# A three-helix minibinder against an RNase T family exonuclease

A loop tryptophan, flanked by lysine and glutamine, is the landmark of this site on the Methanosalsum protein annotated as exonuclease RNase T and DNA polymerase III. All structures and changes in binding described here were computed, and none was checked by experiment.

Target sequence: MGNGVICLDVETTGLHSTDEILQLAIIDDLGDILFYDYFKPLTKKVWPEAQKIHGISPPMVQDKKSICFHKPKIEDILRKSDTVVGYNIINYDLKFLHSSGITIPEMTVYDVMLEFADICGEWSEYYQNNKWQKLCTCAEYYGYPHLENLHDSMEDTRATLYCYKIMSSKSSDNL

Starting binder, 64 residues: MIKELVRRFIRALRRAKRDKENLEEIFELSDELREAIENDPDLTEEEYREIFFQAFGTDPDGRK

The predicted pose of the binder on its target:
């Protein structure tokens, strides 16, 4: 369903503005894969700290196309969608898509981390914010059945979508 | 001051749902805040990790 909800996740060479996307996964609201591929970075050659987290090595992407090759397909998926869902998606996934030259269309952005923080309500005067929670905390709160598999990028995406569906249906119940 | 930058960034992040130009402002603030946190000599490792997570939603090593 191209007019529905997608959930996406990226893996990068690191967290700085000079880091690059190594992998993008996009699933639809049924959990079916719309995009799943690796990219060869333009300038980064090694990323040992990030590799410890996501397991993506330089040899794994050596023969892949750059994200620029995939830009039309990625942008077509985004344009056909109404809502994009993710966990900390605004300051991480969308940030790196933007810096990689991907046009982000006018669409609803649902950041599960932002919404879940307000459900938890753990106010911090220092931050003047309801504290952010980890994805594993959110997934456990809603009873995601595969908690043992979290920290795998596709499982994190599925857990995020699972939480989103419960969160968005409960909002509908109150009105 | 890091506290004020964190609060400003969080406010900008919460407004971001509706405005593409606001996204670019967030990305610039994000980079400024990261540099401020990473270069502050007075933060303990625990303070650094807590402030980083509460600002950016990830641990410094990239875990969500």
């Amino acid at each position: 369903m191209g007019n529905g909800v997608i959930c996406l996740d990226v893996e990068t060479t690191g967290l700085h503005s000079t880091d690059e996307i190594l992998q993008l996964a996009i699933i639809d609201d049924l959990g079916d894969i719309l995009f799943y591929d690796y990219f060869k970075p333009l300038t980064k050659k090694v990323w040992p700290e990030a590799q410890k987290i996501h397991g993506i090595s330089p040899p794994m992407v050596q023969d892949k196309k750059s994200i620029c090759f995939h830009k039309p397909k990625i942008e077509d998926i985004l344009r056909k969608s109404d809502t994009v869902v993710g966990y900390n998606i605004i300051n991480y996934d969308l940030k790196f898509l933007h810096s990689s030259g991907i046009t982000i269309p006018e669409m609803t952005v649902y950041d599960v981390m932002l919404e879940f923080a307000d459900i938890c309500g753990e106010w911090s005067e220092y931050y003047q914010n309801n504290k952010w929670q980890k994805l594993c905390t959110c997934a456990e709160y809603y009873g995601y059945p595969h908690l043992e598999n979290l920290h795998d990028s596709m499982e994190d995406t599925r857990a995020t979508l699972y939480c989103y569906k419960i969160m968005s249906s409960k909002s509908s119940d109150n009105l | 001051m890091i506290k004020e930058l964190v609060r400003r960034f969080i406010r900008a992040l919460r407004r971001a749902k509706r405005d593409k130009e606001n996204l670019e402002e967030i990305f610039e603030l994000s980079d400024e805040l990261r540099e401020a946190i990473e270069n502050d000599p007075d933060l303990t490792e625990e303070e650094y990790r807590e402030i980083f997570f509460q600002a950016f939603g990830t641990d410094p090593d990239g875990r969500k």

Each candidate was compared with the parent, the best design up to that point. Substitutions are always in the binder.

## 1. Asp31Thr/Asp59Glu

Asp31Thr/Asp59Glu left predicted binding unchanged. Position 31, on helix 2, went from grazing the target to making no lasting contact. In the C-terminal loop, glutamate kept the charge of Asp59 and its salt bridge to target Lys134.

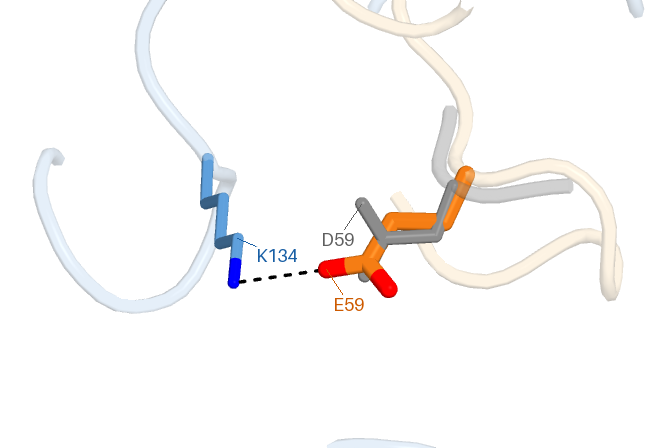
Asp59Glu beside target Lys134, with the old side chain gray, the new one orange and target residues blue. Here and below, any dashes link polar atoms that lie close in one sampled model; the text follows the consensus of the predictions, so the two can differ.

## 2. Ile10Arg/Lys17Gln

Ile10Arg/Lys17Gln caused a large predicted loss. Ile10, on helix 1, had lain against target Asn129 and Trp132. Arginine kept those neighbours and reached Tyr127 and the Asn130 backbone, but binder Arg14 lost touch with Trp132. Gln17 traded a salt bridge to target Glu115 for hydrogen bonds. Either crowding a charge beside the tryptophan or losing the ion pair could have been responsible.

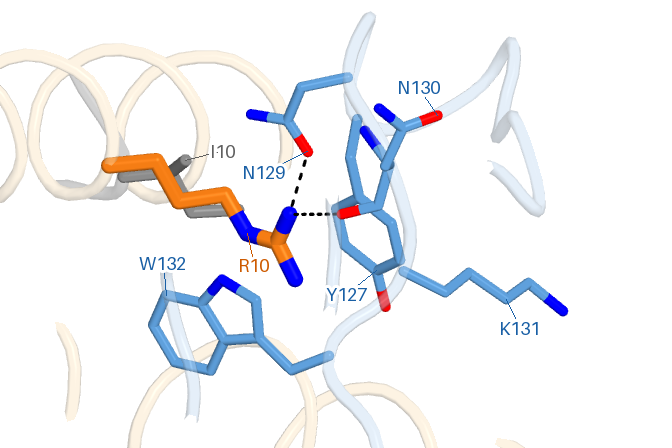
Ile10Arg with target Tyr127, Asn129, Asn130 and Trp132.

## 3. Arg14Leu/Phe53Ala

Predicted binding was weaker with Arg14Leu/Phe53Ala. Arg14, on helix 1, had paired with target Asp118, hydrogen-bonded to Asn129 and leaned on Trp132. Phe53, on helix 3, had covered target Trp132, Gln133 and Lys134. Both smaller replacements only skimmed the tryptophan, suggesting that it needs more cover, though their effects were not separated.

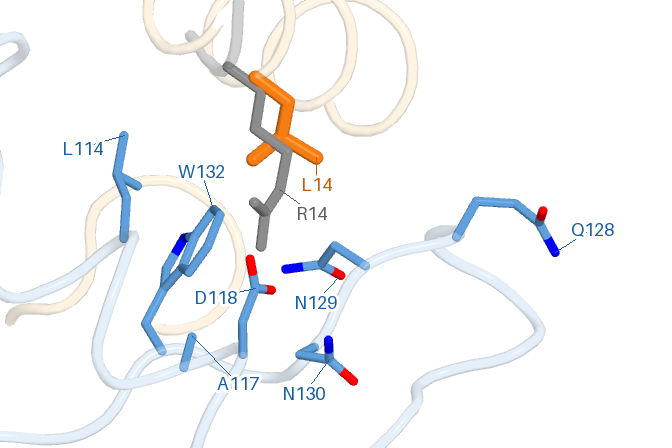
Arg14Leu with target Asp118, Asn129 and Trp132.

## 4. Arg7Gln/Ile26Leu

Arg7Gln/Ile26Leu improved predicted binding and became the parent. On helix 1, Gln7 gave up arginine's hydrogen bond to the target Glu125 backbone but kept the one to Tyr126, along with packing against Tyr127 and Gln128. Leu26 stayed peripheral, while neighbouring Phe27 gained contact with target Phe96. A subtle resettling of helix 2 may have helped, but the contacts offered no clear explanation.

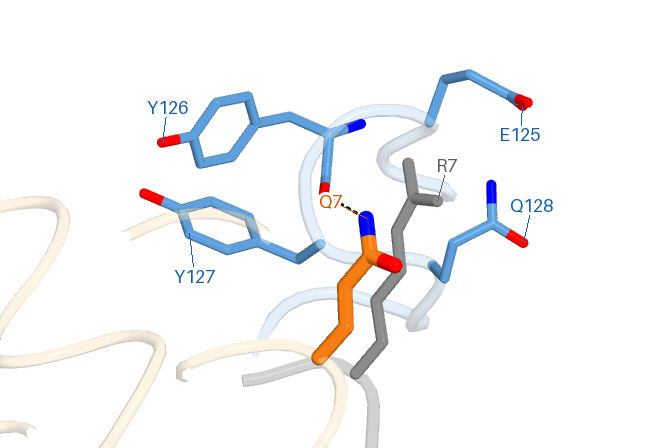
Arg7Gln along the target loop from Glu125 to Gln128.

## 5. Asp59Ser/Arg63Lys

Asp59Ser/Arg63Lys made no appreciable difference to predicted binding. Ser59 lost the salt bridge to target Lys134. Nearby in the tail, Lys63 hydrogen-bonded to target His151, where arginine had rested against His151 and Ile53. The ion pair appeared dispensable, unless the new bond compensated.

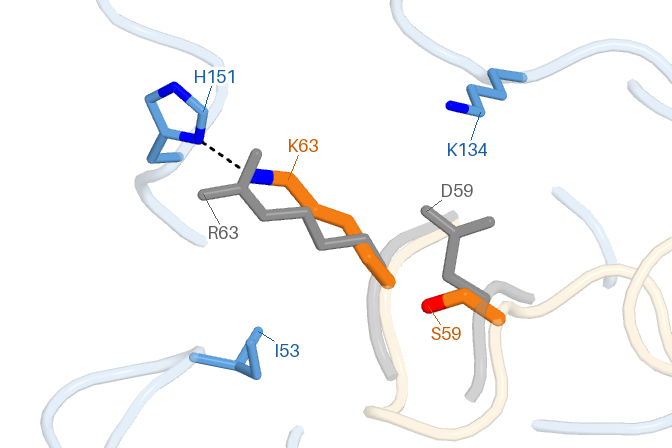
Arg63Lys and Asp59Ser with target Ile53, Lys134 and His151.

## 6. Phe27Trp/Glu50Asp

With Phe27Trp/Glu50Asp, predicted binding held steady. Phe27 had touched target His16, Ser17, Lys95, Phe96 and Ser99. Tryptophan instead lay along Leu94, Lys95 and His98 and hydrogen-bonded to the Ile90 backbone, which phenylalanine's ring cannot do. The shorter Asp50, on helix 3, exchanged a salt bridge with target Lys131 for hydrogen bonds to Tyr127. Gains and losses may have cancelled.

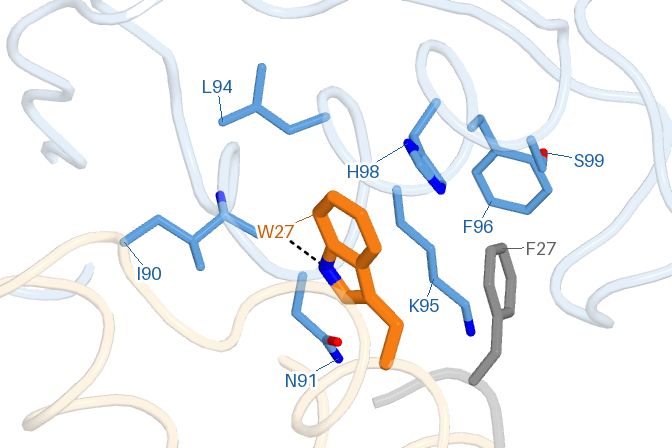
Phe27Trp with target Ile90, Leu94, Lys95 and His98.

## 7. Leu13Val/Asp31Arg

Leu13Val/Asp31Arg was predicted to bind about as well as the parent. Leu13, on helix 1, had met target Ile90, Asn91 and Trp132; valine met Asn91 and Leu114, keeping a nonpolar group in this largely hydrophobic patch. Arg31 dropped aspartate's hydrogen bond to target Ser17 and found no stable partner.

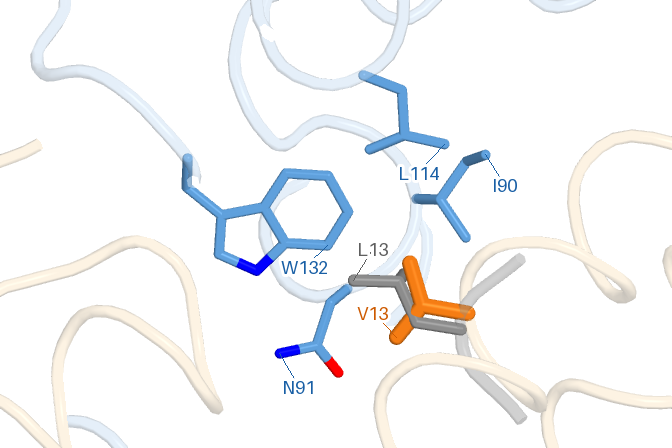
Leu13Val among target Ile90, Asn91, Leu114 and Trp132.

## 8. Leu13Tyr/Lys64Arg

Leu13Tyr/Lys64Arg sharply reduced predicted binding. Tyr13 left target Trp132 and hydrogen-bonded to Glu115 and the Asp111 backbone, while binder Gln7 lost its original loop contacts. Terminal Arg64 retained lysine's salt bridges to target Asp9 and Asp93 but lost packing against Tyr87 and a backbone bond to Leu135. The hydroxyl may have pulled helix 1 out of place, or the broader guanidinium may have fitted poorly.

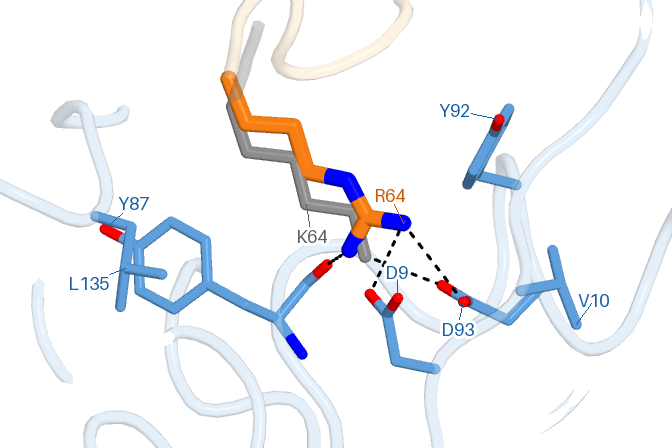
Lys64Arg with target Asp9, Tyr87, Asp93 and Leu135.

## 9. Phe9Asn/Gln54Lys

Predicted binding was much weaker for Phe9Asn/Gln54Lys. Asn9, on helix 1, lost most of phenylalanine's contact with target Asn91. On helix 3, Gln54 had hydrogen-bonded to target Trp132 through both its main chain and its amide. Lysine kept only the main-chain bond and moved off target Lys131, possibly repelled by the like charge. Binder Glu50 also lost its salt bridge there.

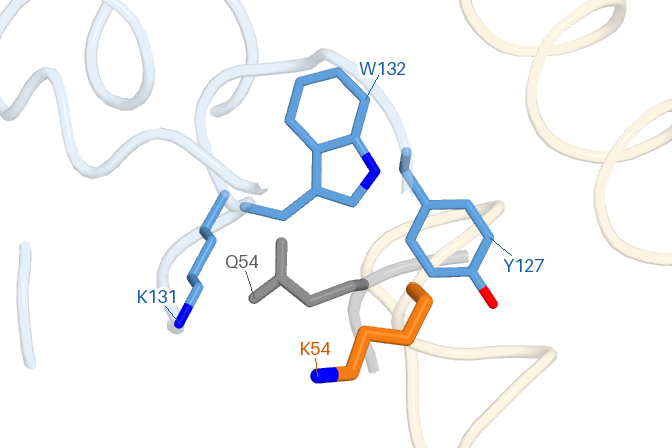
Gln54Lys with target Tyr127, Lys131 and Trp132.

## 10. Phe27Trp/Phe56Leu

Phe27Trp/Phe56Leu gave a predicted gain and was carried forward. Trp27 again bonded to the target Ile90 backbone, while binder Ser30 bonded to Asn91 and binder Asp31 paired with Lys95. Leu56, on helix 3, preserved phenylalanine's main-chain bonds to target Asn88 and Asn91. Since Phe27Trp had been neutral alongside Glu50Asp, the difference could reflect Leu56, the retained Glu50 or the combination.

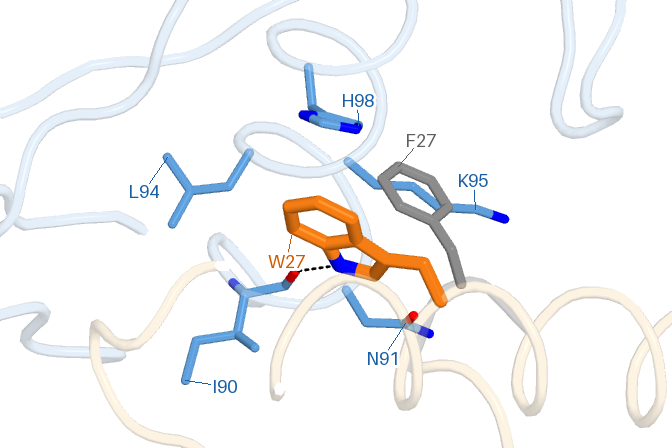
Phe27Trp, with the old binder laid onto the new pose, beside target Ile90, Leu94, Lys95 and His98.

## 11. Arg34Tyr/Ala55Ile

Arg34Tyr/Ala55Ile was predicted to bind far worse. Arg34, on helix 2, had hydrogen-bonded to target His16 and the Leu15 backbone; tyrosine merely rested against His16. Ala55 had only brushed target Trp132. Ile55 took over the main-chain bond to Asn91 from binder Leu56, and binder Ile10 lost Trp132, hinting that the added bulk shifted the helices.

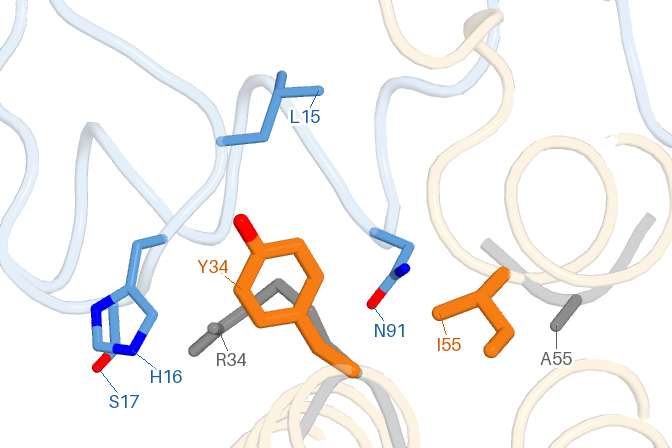
Arg34Tyr and Ala55Ile with target Leu15, His16 and Asn91.

## 12. Leu13Phe/Asp61Gly

Predicted binding was unchanged by Leu13Phe/Asp61Gly. Phe13 kept leucine's contacts with target Ile90, Leu114 and Trp132 and added Asn91. The patch thus seemed to have room for a ring, so size alone was unlikely to explain the tyrosine candidate. In the tail, Gly61 largely withdrew from target Ile53.

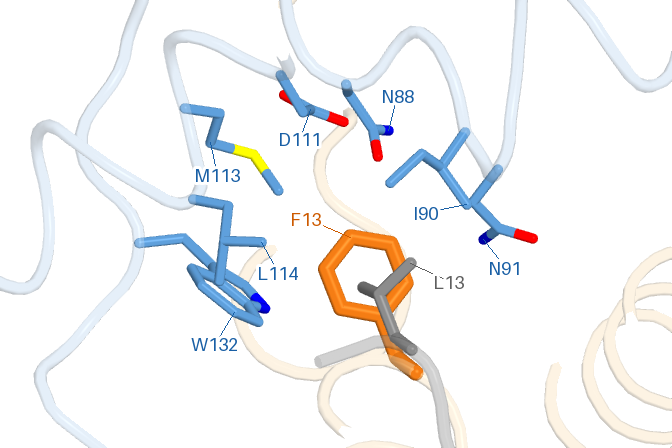
Leu13Phe among target Ile90, Asn91, Leu114 and Trp132.

## 13. Arg34Ile/Asp61Gly

Arg34Ile/Asp61Gly brought neither a predicted gain nor a loss. Ile34 made none of arginine's hydrogen bonds but, unlike tyrosine, stayed against both target Leu15 and His16. Those bonds therefore looked optional. Gly61 again loosened contact with target Ile53, which binder Arg63 picked up.

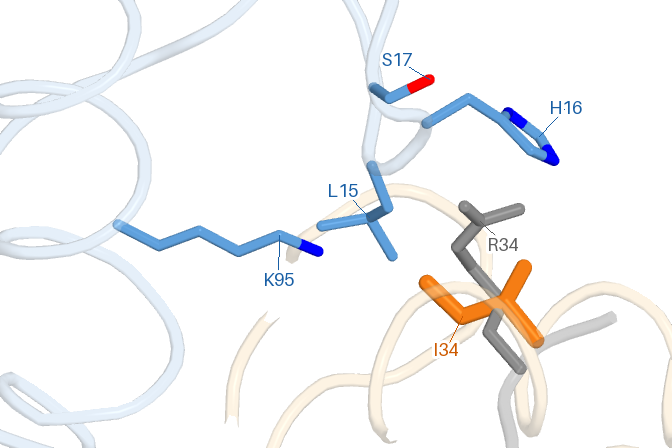
Arg34Ile beside target Leu15 and His16.

## 14. Ala55Ile/Leu56His

Ala55Ile/Leu56His was predicted to impair binding severely. Ile55 made only glancing contacts, and the more polar His56 kept the main-chain bond to target Asn88 but lost that to Asn91. Binder Ile10 and Arg14 both came away from target Trp132. Both Ala55Ile candidates thus disturbed packing at the tryptophan, casting suspicion on that substitution without isolating it.

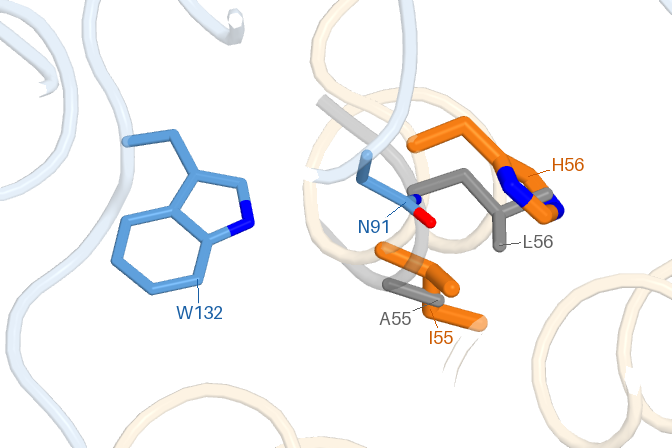
Leu56His and Ala55Ile with target Asn91 and Trp132.

## 15. Glu50Val/Gln54Ile

Glu50Val/Gln54Ile reduced predicted binding. Val50 could not form the salt bridge to target Lys131. Ile54, like lysine before it, lost contact with Lys131 and the side-chain bond to the Trp132 backbone, and binder Gln7 lost its hold on the same loop. With charged and nonpolar replacements both appearing in weaker predictions, the amide plausibly helped anchor this loop.

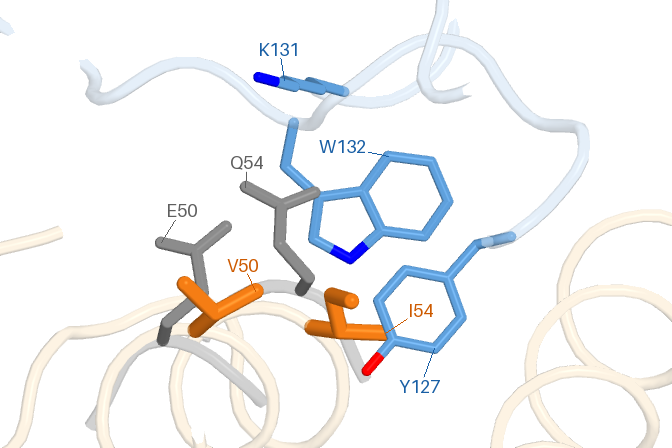
Gln54Ile and Glu50Val with target Tyr127, Lys131 and Trp132.

## 16. Leu13Phe/Glu38Met

Leu13Phe/Glu38Met left predicted binding level with the parent's. Phe13 again added target Asn91 to leucine's contacts. On helix 2, Met38 replaced glutamate's hydrogen bond to target His16 with simple packing, which seemed to serve equally well.

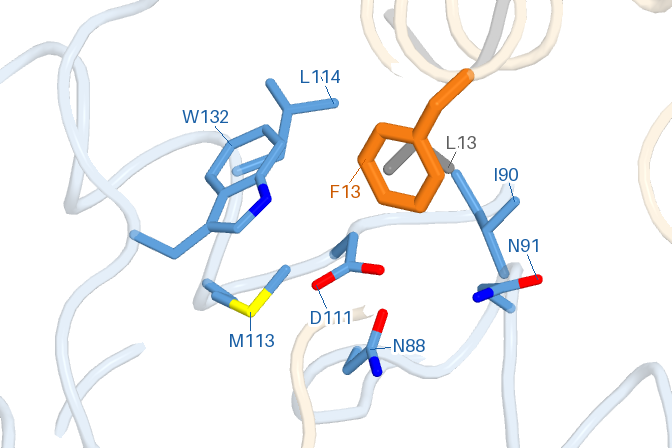
Leu13Phe with target Ile90, Asn91, Leu114 and Trp132.

## 17. Glu38Gln/Asp61Asn

Glu38Gln/Asp61Asn had no clear effect on predicted binding. Gln38 lost the hydrogen bond to target His16, while Asn61 stayed against target Ile53. Binder Asp59 also lost its salt bridge to Lys134. Neither substituted position appeared to need a negative charge.

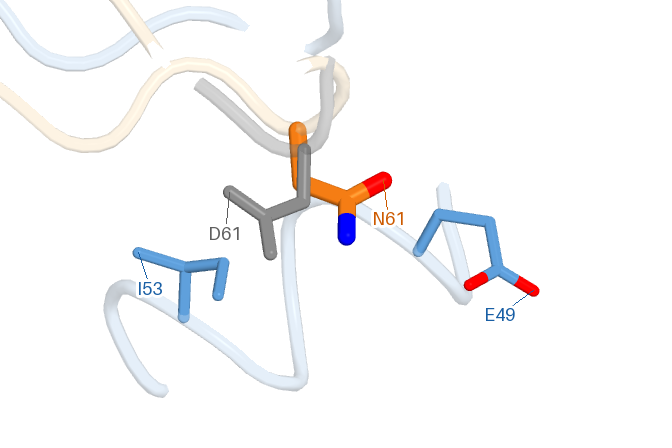
Asp61Asn beside target Glu49 and Ile53.

## The final design and what the target favors

Candidate 10 was the best overall, carrying Arg7Gln/Ile26Leu/Phe27Trp/Phe56Leu. Its modelled interface was confident, and its predicted binding was far stronger than the starting design's.

Final binder: MIKELVQRFIRALRRAKRDKENLEELWELSDELREAIENDPDLTEEEYREIFFQALGTDPDGRK

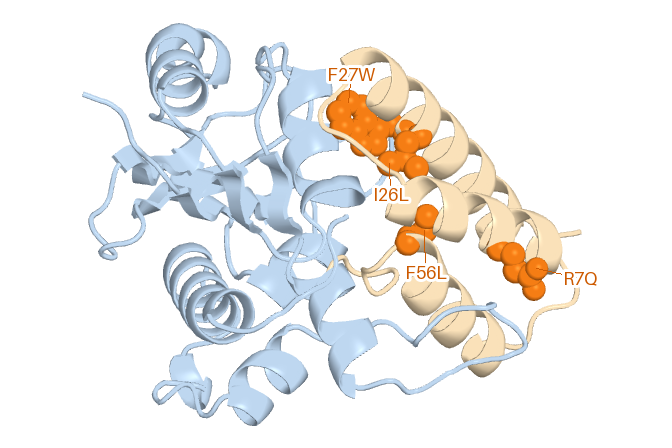
The final complex, with the target pale blue, the binder pale orange and side chains that differ from the start as orange spheres.

Because substitutions came in pairs, preferences at single positions remained inferences. The predictions chiefly favored enclosing target Trp132 with binder Ile10, Arg14 and Phe53, while Gln54 bonded to its backbone and Arg14 paired with Asp118. Position 13 suited nonpolar residues, whether valine, leucine or phenylalanine.

Around that core, the predictions favored Gln7 along target Tyr126 to Gln128, Phe9 against Asn91, Trp27 beside Leu94 and His98, and Leu56 with its main chain facing Asn88 and Asn91. Lysine was the safer choice at position 64, between target Asp9 and Asp93. Binder positions 31, 38, 59, 61 and 63 tolerated change, and position 34 accepted isoleucine.

The predictions argued against bulk at position 55, replacing the amide at 54, a charge at 10, tyrosine at 13 and shrinking the side chains at 14 and 53, all of which accompanied disturbed contacts with target Trp132.